Scientist: The target is large ribosomal subunit protein uL14c, with this sequence: MIQPQTHLNVADNSGARELMCIRIIGASNRRYARIGDVIVAVIKEAIPNTPLERSEVIRAVVVRTCKELKRDNGMIIRYDDNAAVIIDQEGNPKGTRIFGAIARELRQKFAKIVSLAPEVL

The starting minibinder is: GHHHHLLSRLHVRLEEKDGRLYYIAVLEEHAHRHHYPDDQVLTIDLNDVFPEEDDEEGDIRGAERVNAALYEFARRQQ

This is the structural model for those sequences.
């Protein structure tokens, strides 16, 4: 379950490696983030000499979760980690590459992210 | 963009109190302390900074306000 204080891996090459969720986009701070939700997060770890730095607050899209996802066709899928892709104000990925599989549910709203992914499940 | 890595000197944590969420920053070298003088801790009530309903512009502005406060705080610790 992704909620405030949950740590996430960064699935892009933006320079950040690990995030901590501080807010889930929406009216309720108590709900959990799902794949496709945007979160506000703090950078907990970053690669040196990149534009992003530790403690910086950013926005990111949840692209994988460990929580089982039930799809409308009855298929159940679960990813190996909780992961997010860092986005700018326009919703575009800050990185140029996506690492690992991401959920196909992202295609409708985050087509640019999906286009950079090596695998869409 | 390019900028000074001022925020990397901070230790940041979240605290929940009475249903409200607080973003708390101190210098990393002070993180071991149990109490802070008012000028050595930054406390931001995230429920005040971010909108309660879906508001993408409000979330962007909220993040910008937190970052601006963090930079100002870090600069003042010099």
């Amino acid at each position: 379950m992704i909620q405030p204080q949950t740590h996430l891996n960064v699935a892009d090459n933006s320079g950040a490696r690990e995030l901590m969720c501080i807010r889930i986009i929406g009216a309720s701070n108590r709900r959990y983030a799902r794949i496709g939700d945007v979160i506000v997060a703090v950078i907990k770890e970053a690669i040196p000499n990149t534009p992003l730095e530790r403690s910086e607050v950013i926005r990111a899209v949840v692209v994988r979760t460990c929580k089982e996802l039930k799809r409308d066709n009855g298929m159940i899928i679960r990813y190996d980690d909780n992961a997010a892709v860092i986005i700018d104000q326009e919703g575009n990925p800050k990185g140029t590459r996506i690492f690992g599989a991401i959920a196909r549910e992202l295609r409708q709203k985050f087509a640019k992210i999906v286009s950079l992914a090596p695998e869409v499940l | 963009g390019h900028h000074h890595h001022l925020l990397s000197r901070l230790h940041v944590r979240l605290e929940e109190k009475d249903g409200r969420l607080y973003y708390i920053a101190v210098l990393e070298e002070h993180a071991h302390r149990h109490h802070y003088p008012d000028d050595q801790v930054l406390t931001i009530d995230l429920n005040d900074v971010f909108p309660e309903e879906d508001d993408e512009e409000g979330d962007i502005r909220g993040a910008e306000r937190v970052n601006a406060a963090l930079y100002e705080f870090a600069r003042r610790q010099q």

Colleague: All structures and binding effects here are computed, not measured, and may be mistaken.

Scientist: Is the p.Ala63Glu variant a stronger or weaker binder than the starting design?

Colleague: Stronger, by prediction, so it becomes the parent sequence. In the binder's helix, Ala63 only grazes target Val40 and Val57. Glu63 rests against target Val40 and forms a salt bridge with target Arg59. Its reach and charge plausibly outweigh the contacts lost elsewhere, including binder Phe50 against target Val40.

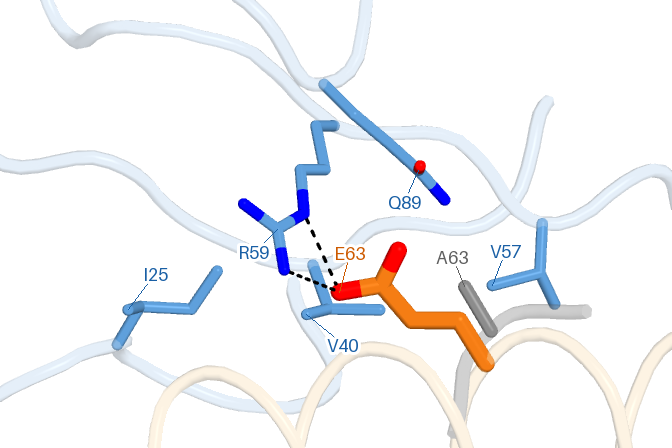
The p.Ala63Glu site, old side chain gray and new one orange, with target Val40, Val57 and Arg59 in blue. Throughout, dashed lines are the polar contacts of just the one model drawn; the discussion ignores those that don't recur across predictions.

Scientist: I'm tempted to drop p.Arg9Asn from the panel. Would that mean missing a better binder?

Colleague: No, it is predicted to bind about the same, so the parent sequence stays. The binder's loop Arg9 hardly reaches target Arg54, and asparagine finds no lasting partner, which suggests this side chain contributes little.

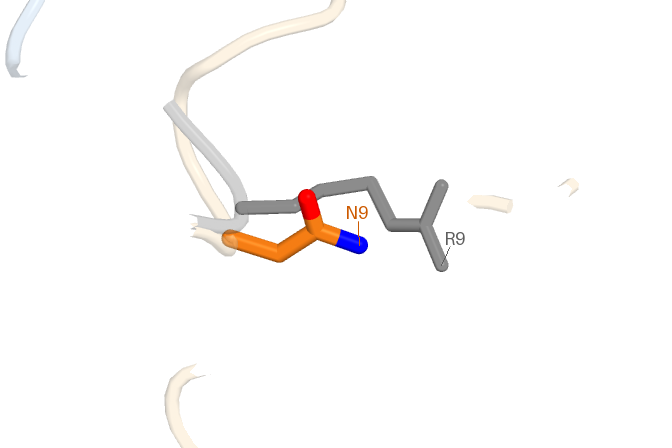
The p.Arg9Asn site, with no target residue near enough to draw.

Scientist: Is complex formation favoured or disfavoured by p.Phe50Tyr?

Colleague: Disfavoured, in the prediction. Either ring in this binder loop lies against target Arg23. The added hydroxyl may be awkward to bury, but the contacts don't explain the decline.

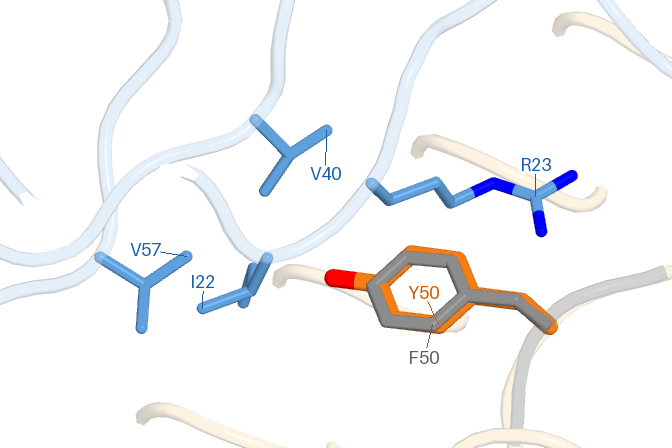
The p.Phe50Tyr site with target Ile22, Arg23, Val40 and Val57.

Scientist: Does p.Ser8Phe/p.Leu14Tyr/p.Phe50Glu bind more strongly or weakly than the parent sequence?

Colleague: Far more weakly, by prediction, with no reliable placement on the target. In the parent sequence, Ser8 hydrogen-bonds to target Glu53 and Arg54, and Phe50 leans on target Arg23. Leu14, in the binder's first strand, sits among target Pro4, Gln5, Met20 and Ile22. Any of the substitutions could be responsible.

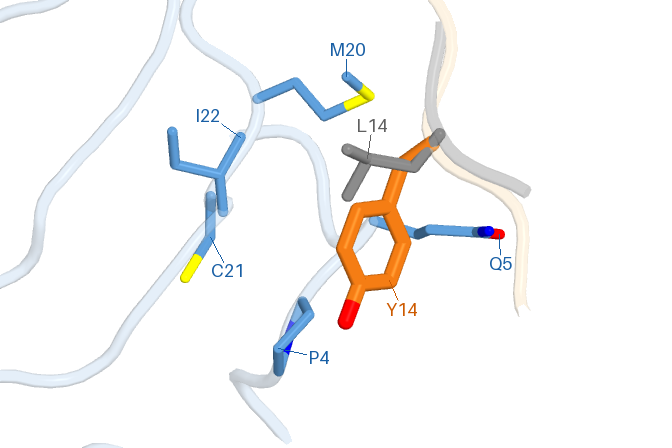
The p.Leu14Tyr site, with the variant laid onto the earlier design's pose, near target Pro4, Gln5, Met20 and Ile22.

Scientist: Would dropping p.Ser8Ala/p.Asp54Gln/p.Ile60Val cost me a better binder?

Colleague: No, drop it; predicted binding falls sharply. Binder Ala8 loses the hydrogen bonds to target Glu53 and Arg54, and loop residue 54 leaves target Gly26. Val60 in the binder's helix still meets target Gln89. The loop losses are plausible causes, though neither is isolated.

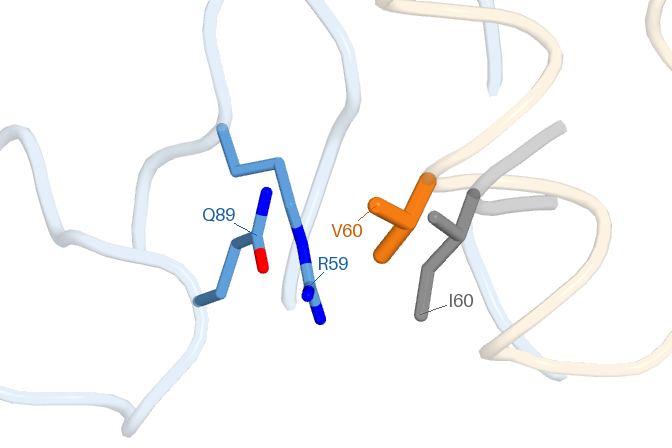
The p.Ile60Val site with target Arg59 and Gln89.

Scientist: Does p.Leu14Lys favour or disfavour the complex?

Colleague: It strongly disfavours the modelled complex, and no dependable bound arrangement emerges. Binder Leu14 covers a largely nonpolar patch around target Pro4, Met20 and Ile22. Lysine probably brings a charge that is costly to withdraw from water there.

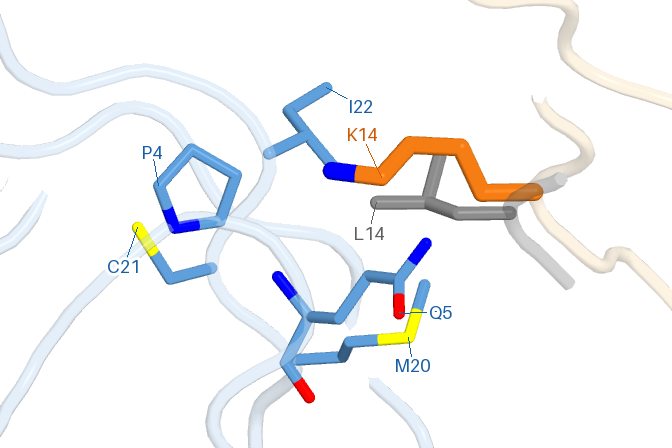
The p.Leu14Lys site with target Pro4, Gln5, Met20 and Ile22.

Scientist: Is p.Leu7Arg/p.Pro51Gln/p.Asp54Lys stronger or weaker?

Colleague: Much weaker, as computed. In the binder's loops, Arg7 gains a salt bridge to target Glu53, but Gln51 loses proline's backbone hydrogen bond to target Arg23, and Lys54 leaves target Gly26. Binder Asp59 also loses its salt bridge to target Arg23. The new charge pair apparently cannot offset the disruption around that arginine.

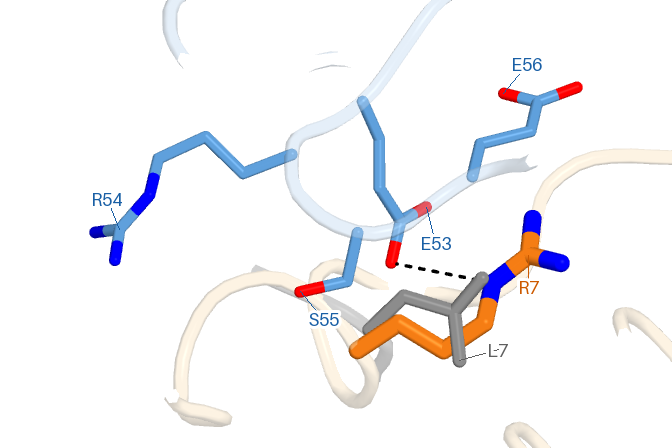
The p.Leu7Arg site with target Glu53, Arg54, Ser55 and Glu56.

Scientist: If I leave out p.Val12Ser/p.Leu14Trp/p.Val66Trp, am I missing an improvement?

Colleague: No, expected binding declines steeply. In the binder's first strand, Ser12 adds a hydrogen bond to target Lys44 but gives up valine's packing against target Val42 and Ser55, while Trp14 loses target Pro4. Trp66 in the binder's helix reaches target Ile22 and Val57. The large rings may crowd the interface, but this step cannot separate their effects from serine's.

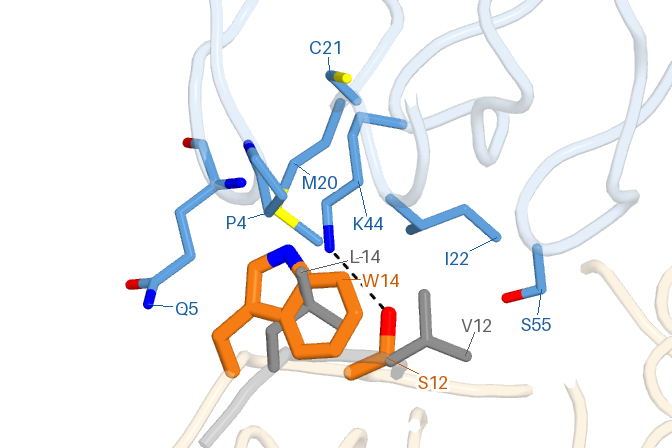
The p.Val12Ser/p.Leu14Trp sites with target Pro4, Met20, Ile22, Lys44 and Ser55.

Scientist: Is complex formation helped or hindered by p.Asp59Met/p.Ile60Asn/p.Leu70Ile?

Colleague: Neither, in the prediction, and the parent sequence stays. Along the binder's helix, Met59 trades the salt bridge with target Arg23 for packing against target Ile25. Binder Asn60 keeps target Gln89 and adds a hydrogen bond to target Arg59, while binder position 70 remains peripheral. Gains and losses may cancel.

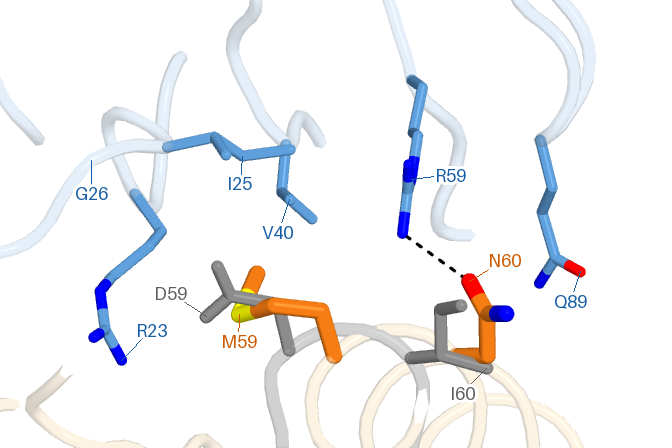
The p.Asp59Met/p.Ile60Asn sites with target Arg23, Ile25, Arg59 and Gln89.

Scientist: Does p.Ile60Asp make a stronger or weaker binder?

Colleague: A weaker one, by prediction. Binder Asp60 loses isoleucine's contact with target Gln89 and only brushes target Arg59, without a salt bridge. Its neighbour Asp59 also parts from target Arg23. An acid near an arginine seems to need suitable geometry to help.

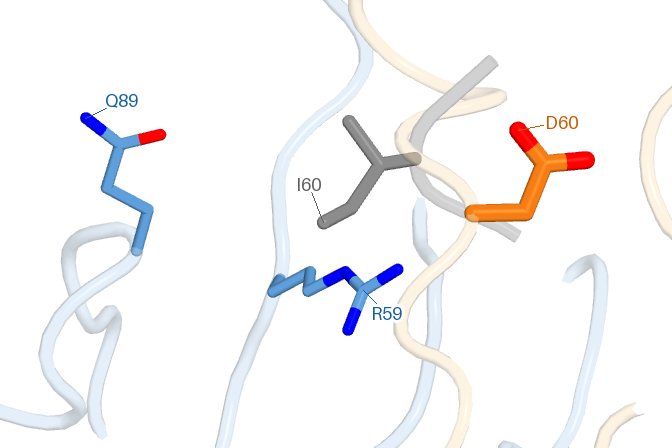
The p.Ile60Asp site with target Arg59 and Gln89.

Scientist: Would I lose a better binder by dropping p.Asn67Gln?

Colleague: No, predicted binding declines. Both amides in the binder's helix touch target Val57 and hydrogen-bond to its backbone. However, binder Tyr23 loses its contacts with target Val42 and Ser55, so the longer side chain may keep its own bond by shifting the surrounding fit.

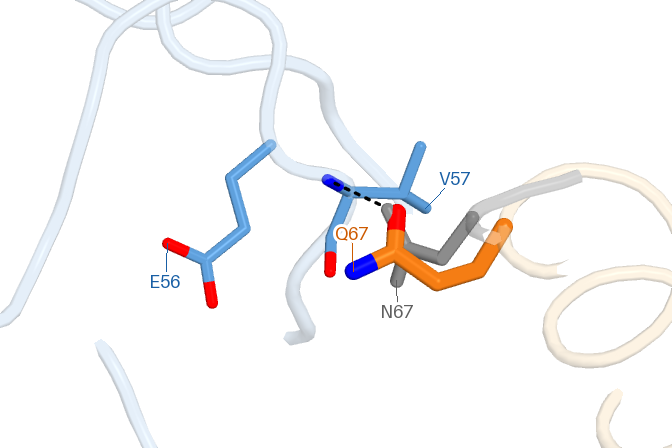
The p.Asn67Gln site with target Glu56 and Val57.

Scientist: Is the complex favoured or disfavoured by p.Leu21Arg?

Colleague: Disfavoured, as modelled. Arg21, in the binder's second strand, still meets target Pro4, but binder Leu14 loses target Met20. A long, charged side chain may unsettle the edge of that nonpolar patch.

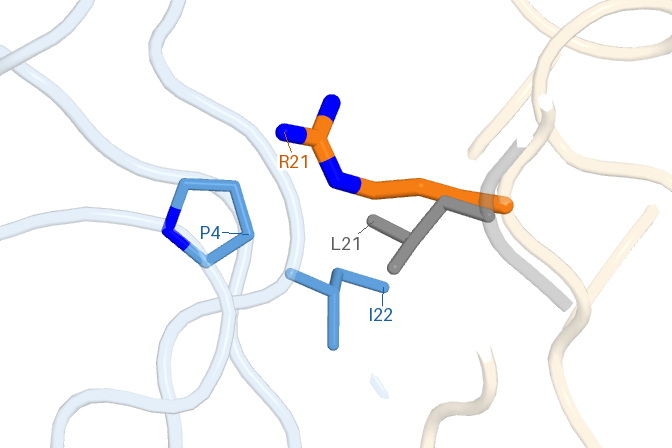
The p.Leu21Arg site with target Pro4 and Ile22.

Scientist: Is p.Leu7Val/p.Tyr23His/p.Ile60Leu stronger or weaker than the parent sequence?

Colleague: Neither; it is predicted to be on par and isn't carried forward. Binder Val7 keeps the backbone hydrogen bond to target Ser55, and Leu60 stays against target Gln89. In the binder's second strand, His23 retains target Val42 but loses target Ile22 and tyrosine's bond to target Ser55, suggesting that bond is dispensable here.

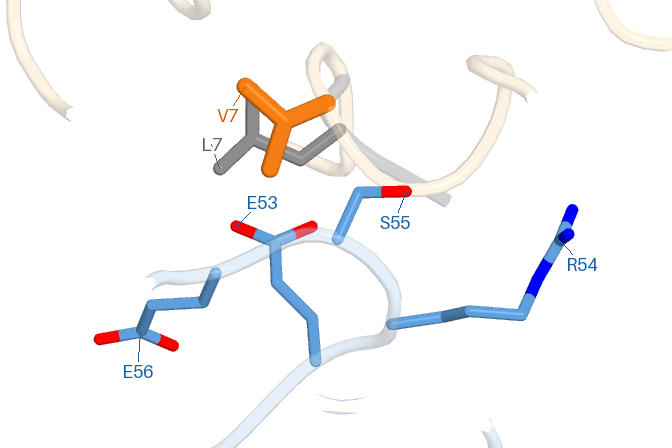
The p.Leu7Val site with target Glu53, Arg54, Ser55 and Glu56.

Scientist: Suppose I drop p.Leu14Phe. Do I miss a better binder?

Colleague: No, computed binding is far weaker. Binder Phe14 keeps its packing with target Gln5, Met20 and Ile22, but loses target Pro4 and the backbone bond to target Gln5. Binder Leu21 comes off that proline too. The rigid ring seems to fit poorly in these surroundings.

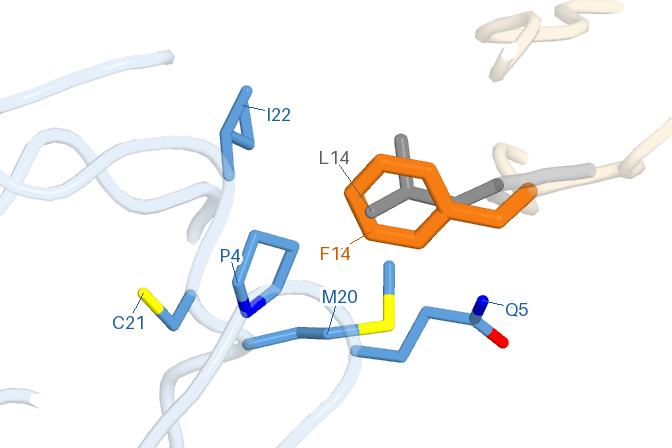
The p.Leu14Phe site with target Pro4, Gln5, Met20 and Ile22.

Scientist: Does p.Leu14Ile/p.Glu53Tyr/p.Glu63Phe favour or disfavour complex formation?

Colleague: It is predicted to disfavour it. Binder Ile14 loses target Pro4, and binder loop position 53 scarcely meets the target either way. Binder Phe63 spreads over target Val40, Val57, Ile58 and Arg59 but forfeits the salt bridge. No single substitution can be blamed.

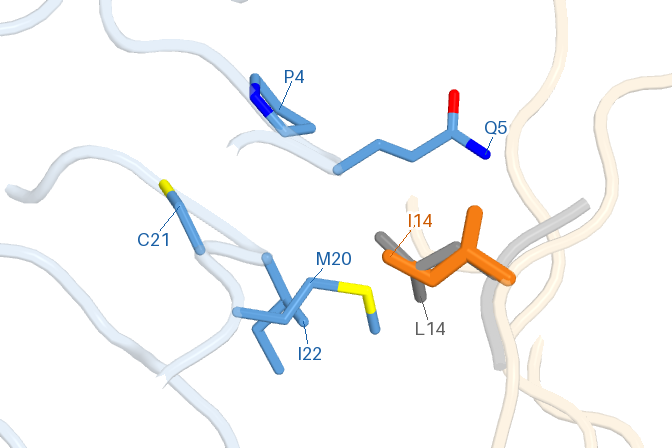
The p.Leu14Ile site with target Pro4, Gln5, Met20 and Ile22.

Scientist: Is p.Leu7Ser/p.Tyr23Leu/p.Glu63Ala a stronger or weaker binder?

Colleague: Far stronger, by prediction, and it becomes the parent sequence. Binder Ser7 lies against target Glu53 and Ser55, without leucine's backbone bond to the latter. Binder Leu23 keeps only target Ile22, and Ala63 keeps target Val40 while giving up the salt bridge. Elsewhere, binder Ser8 gains a backbone-to-backbone hydrogen bond with target Arg54, and Phe50 settles onto target Ile22 and Val40. Smaller side chains may let the binder seat better, though the credit belongs to the combination.

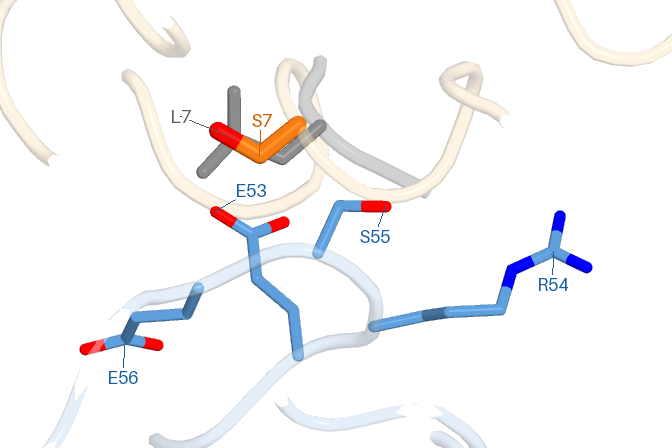
The p.Leu7Ser site with target Glu53, Arg54, Ser55 and Glu56.

Scientist: On this parent sequence, would skipping p.Leu14Phe mean missing a better binder?

Colleague: No, predicted binding is about the same, so leucine stays. Binder Phe14 now holds target Pro4, Gln5 and Met20 and releases target Ile22, which binder Leu46 picks up. The ring was very costly earlier, so context matters; perhaps the binder's smaller Leu23 leaves it room.

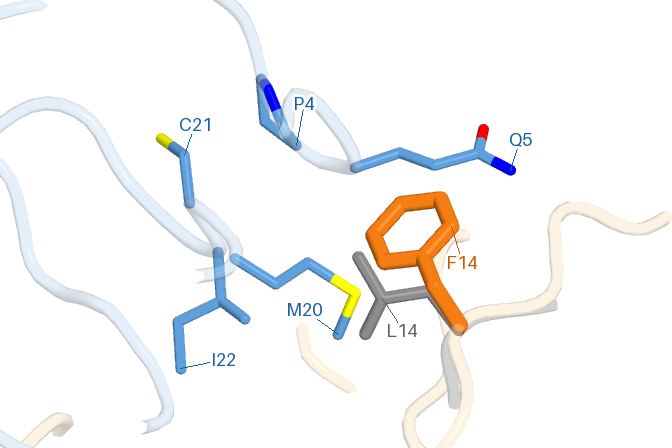
The p.Leu14Phe site beside target Pro4, Gln5, Met20 and Ile22.

Scientist: Is complex formation favoured or disfavoured by p.His4Phe?

Colleague: Neither, as modelled, so histidine stays. Both residues in this binder loop only skim target Glu53, probably too far out to matter.

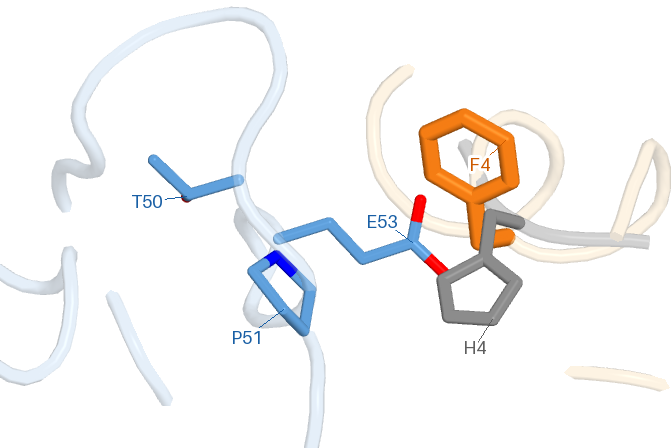
The p.His4Phe site with target Thr50, Pro51 and Glu53.

Scientist: Is p.Asp54Leu stronger or weaker than the parent sequence?

Colleague: Weaker, in the prediction. Binder Asp54 nestles against target Gly26 and Ala27 and hydrogen-bonds to the backbone of target Ala27 and Ser28. Leucine's side chain cannot make those bonds and merely grazes target Arg23, which likely loosens the loop's hold.

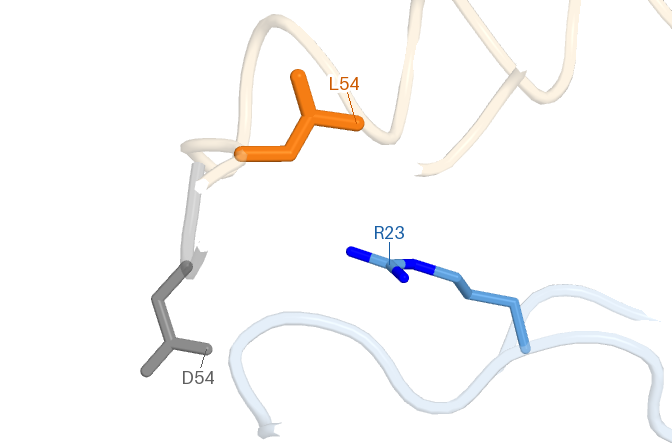
The p.Asp54Leu site, with the old binder laid onto the new pose, near target Arg23.

Scientist: Which design ranks best overall?

Colleague: The one carrying p.Leu7Ser/p.Tyr23Leu relative to the start, with binder position 63 back to alanine. It is predicted to bind far better than the starting design, through a confidently modelled interface. Its sequence is: GHHHHLSSRLHVRLEEKDGRLYLIAVLEEHAHRHHYPDDQVLTIDLNDVFPEEDDEEGDIRGAERVNAALYEFARRQQ

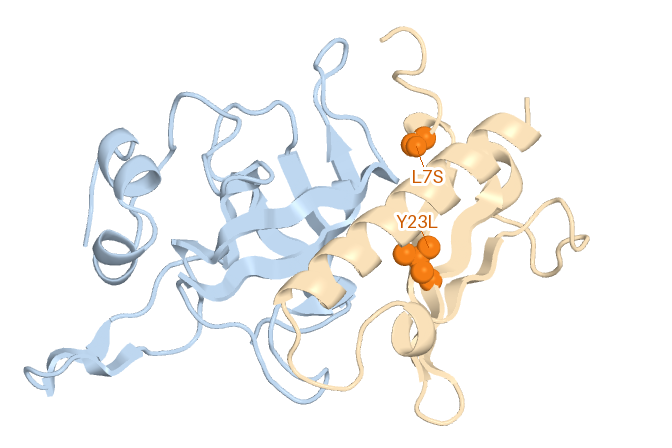
The whole final complex, target pale blue and binder pale orange, with side chains that differ from the start as orange spheres.

Scientist: What does this target want from a binder?

Colleague: The predictions favour well-fitted nonpolar side chains over the target's strands and nearby Pro4. Binder Leu14, Leu21 and Leu23 cover the patch formed by target Pro4, Met20 and Ile22. Binder Val12 meets target Val42, Phe50 spans target Ile22, Arg23 and Val40, and Val66 meets target Val57.

Around that core, they favour hydrogen bonds to the target's backbone: binder Ser8 to target Arg54, Asp54 to target Ala27 and Ser28, and Asn67 to target Val57. Compact residues at binder positions 7, 23 and 63 do well together. Salt bridges look more negotiable, since Glu63 helps the starting binder but is absent from the best, and Asp59 is replaceable in one combination.

On the binder, the predictions argue against positive charge at 14 or 21, tyrosine at 50, leucine at 54, aspartate at 60 and a longer amide at 67. A ring at 14 is at best tolerated, so leucine remains the favoured choice there.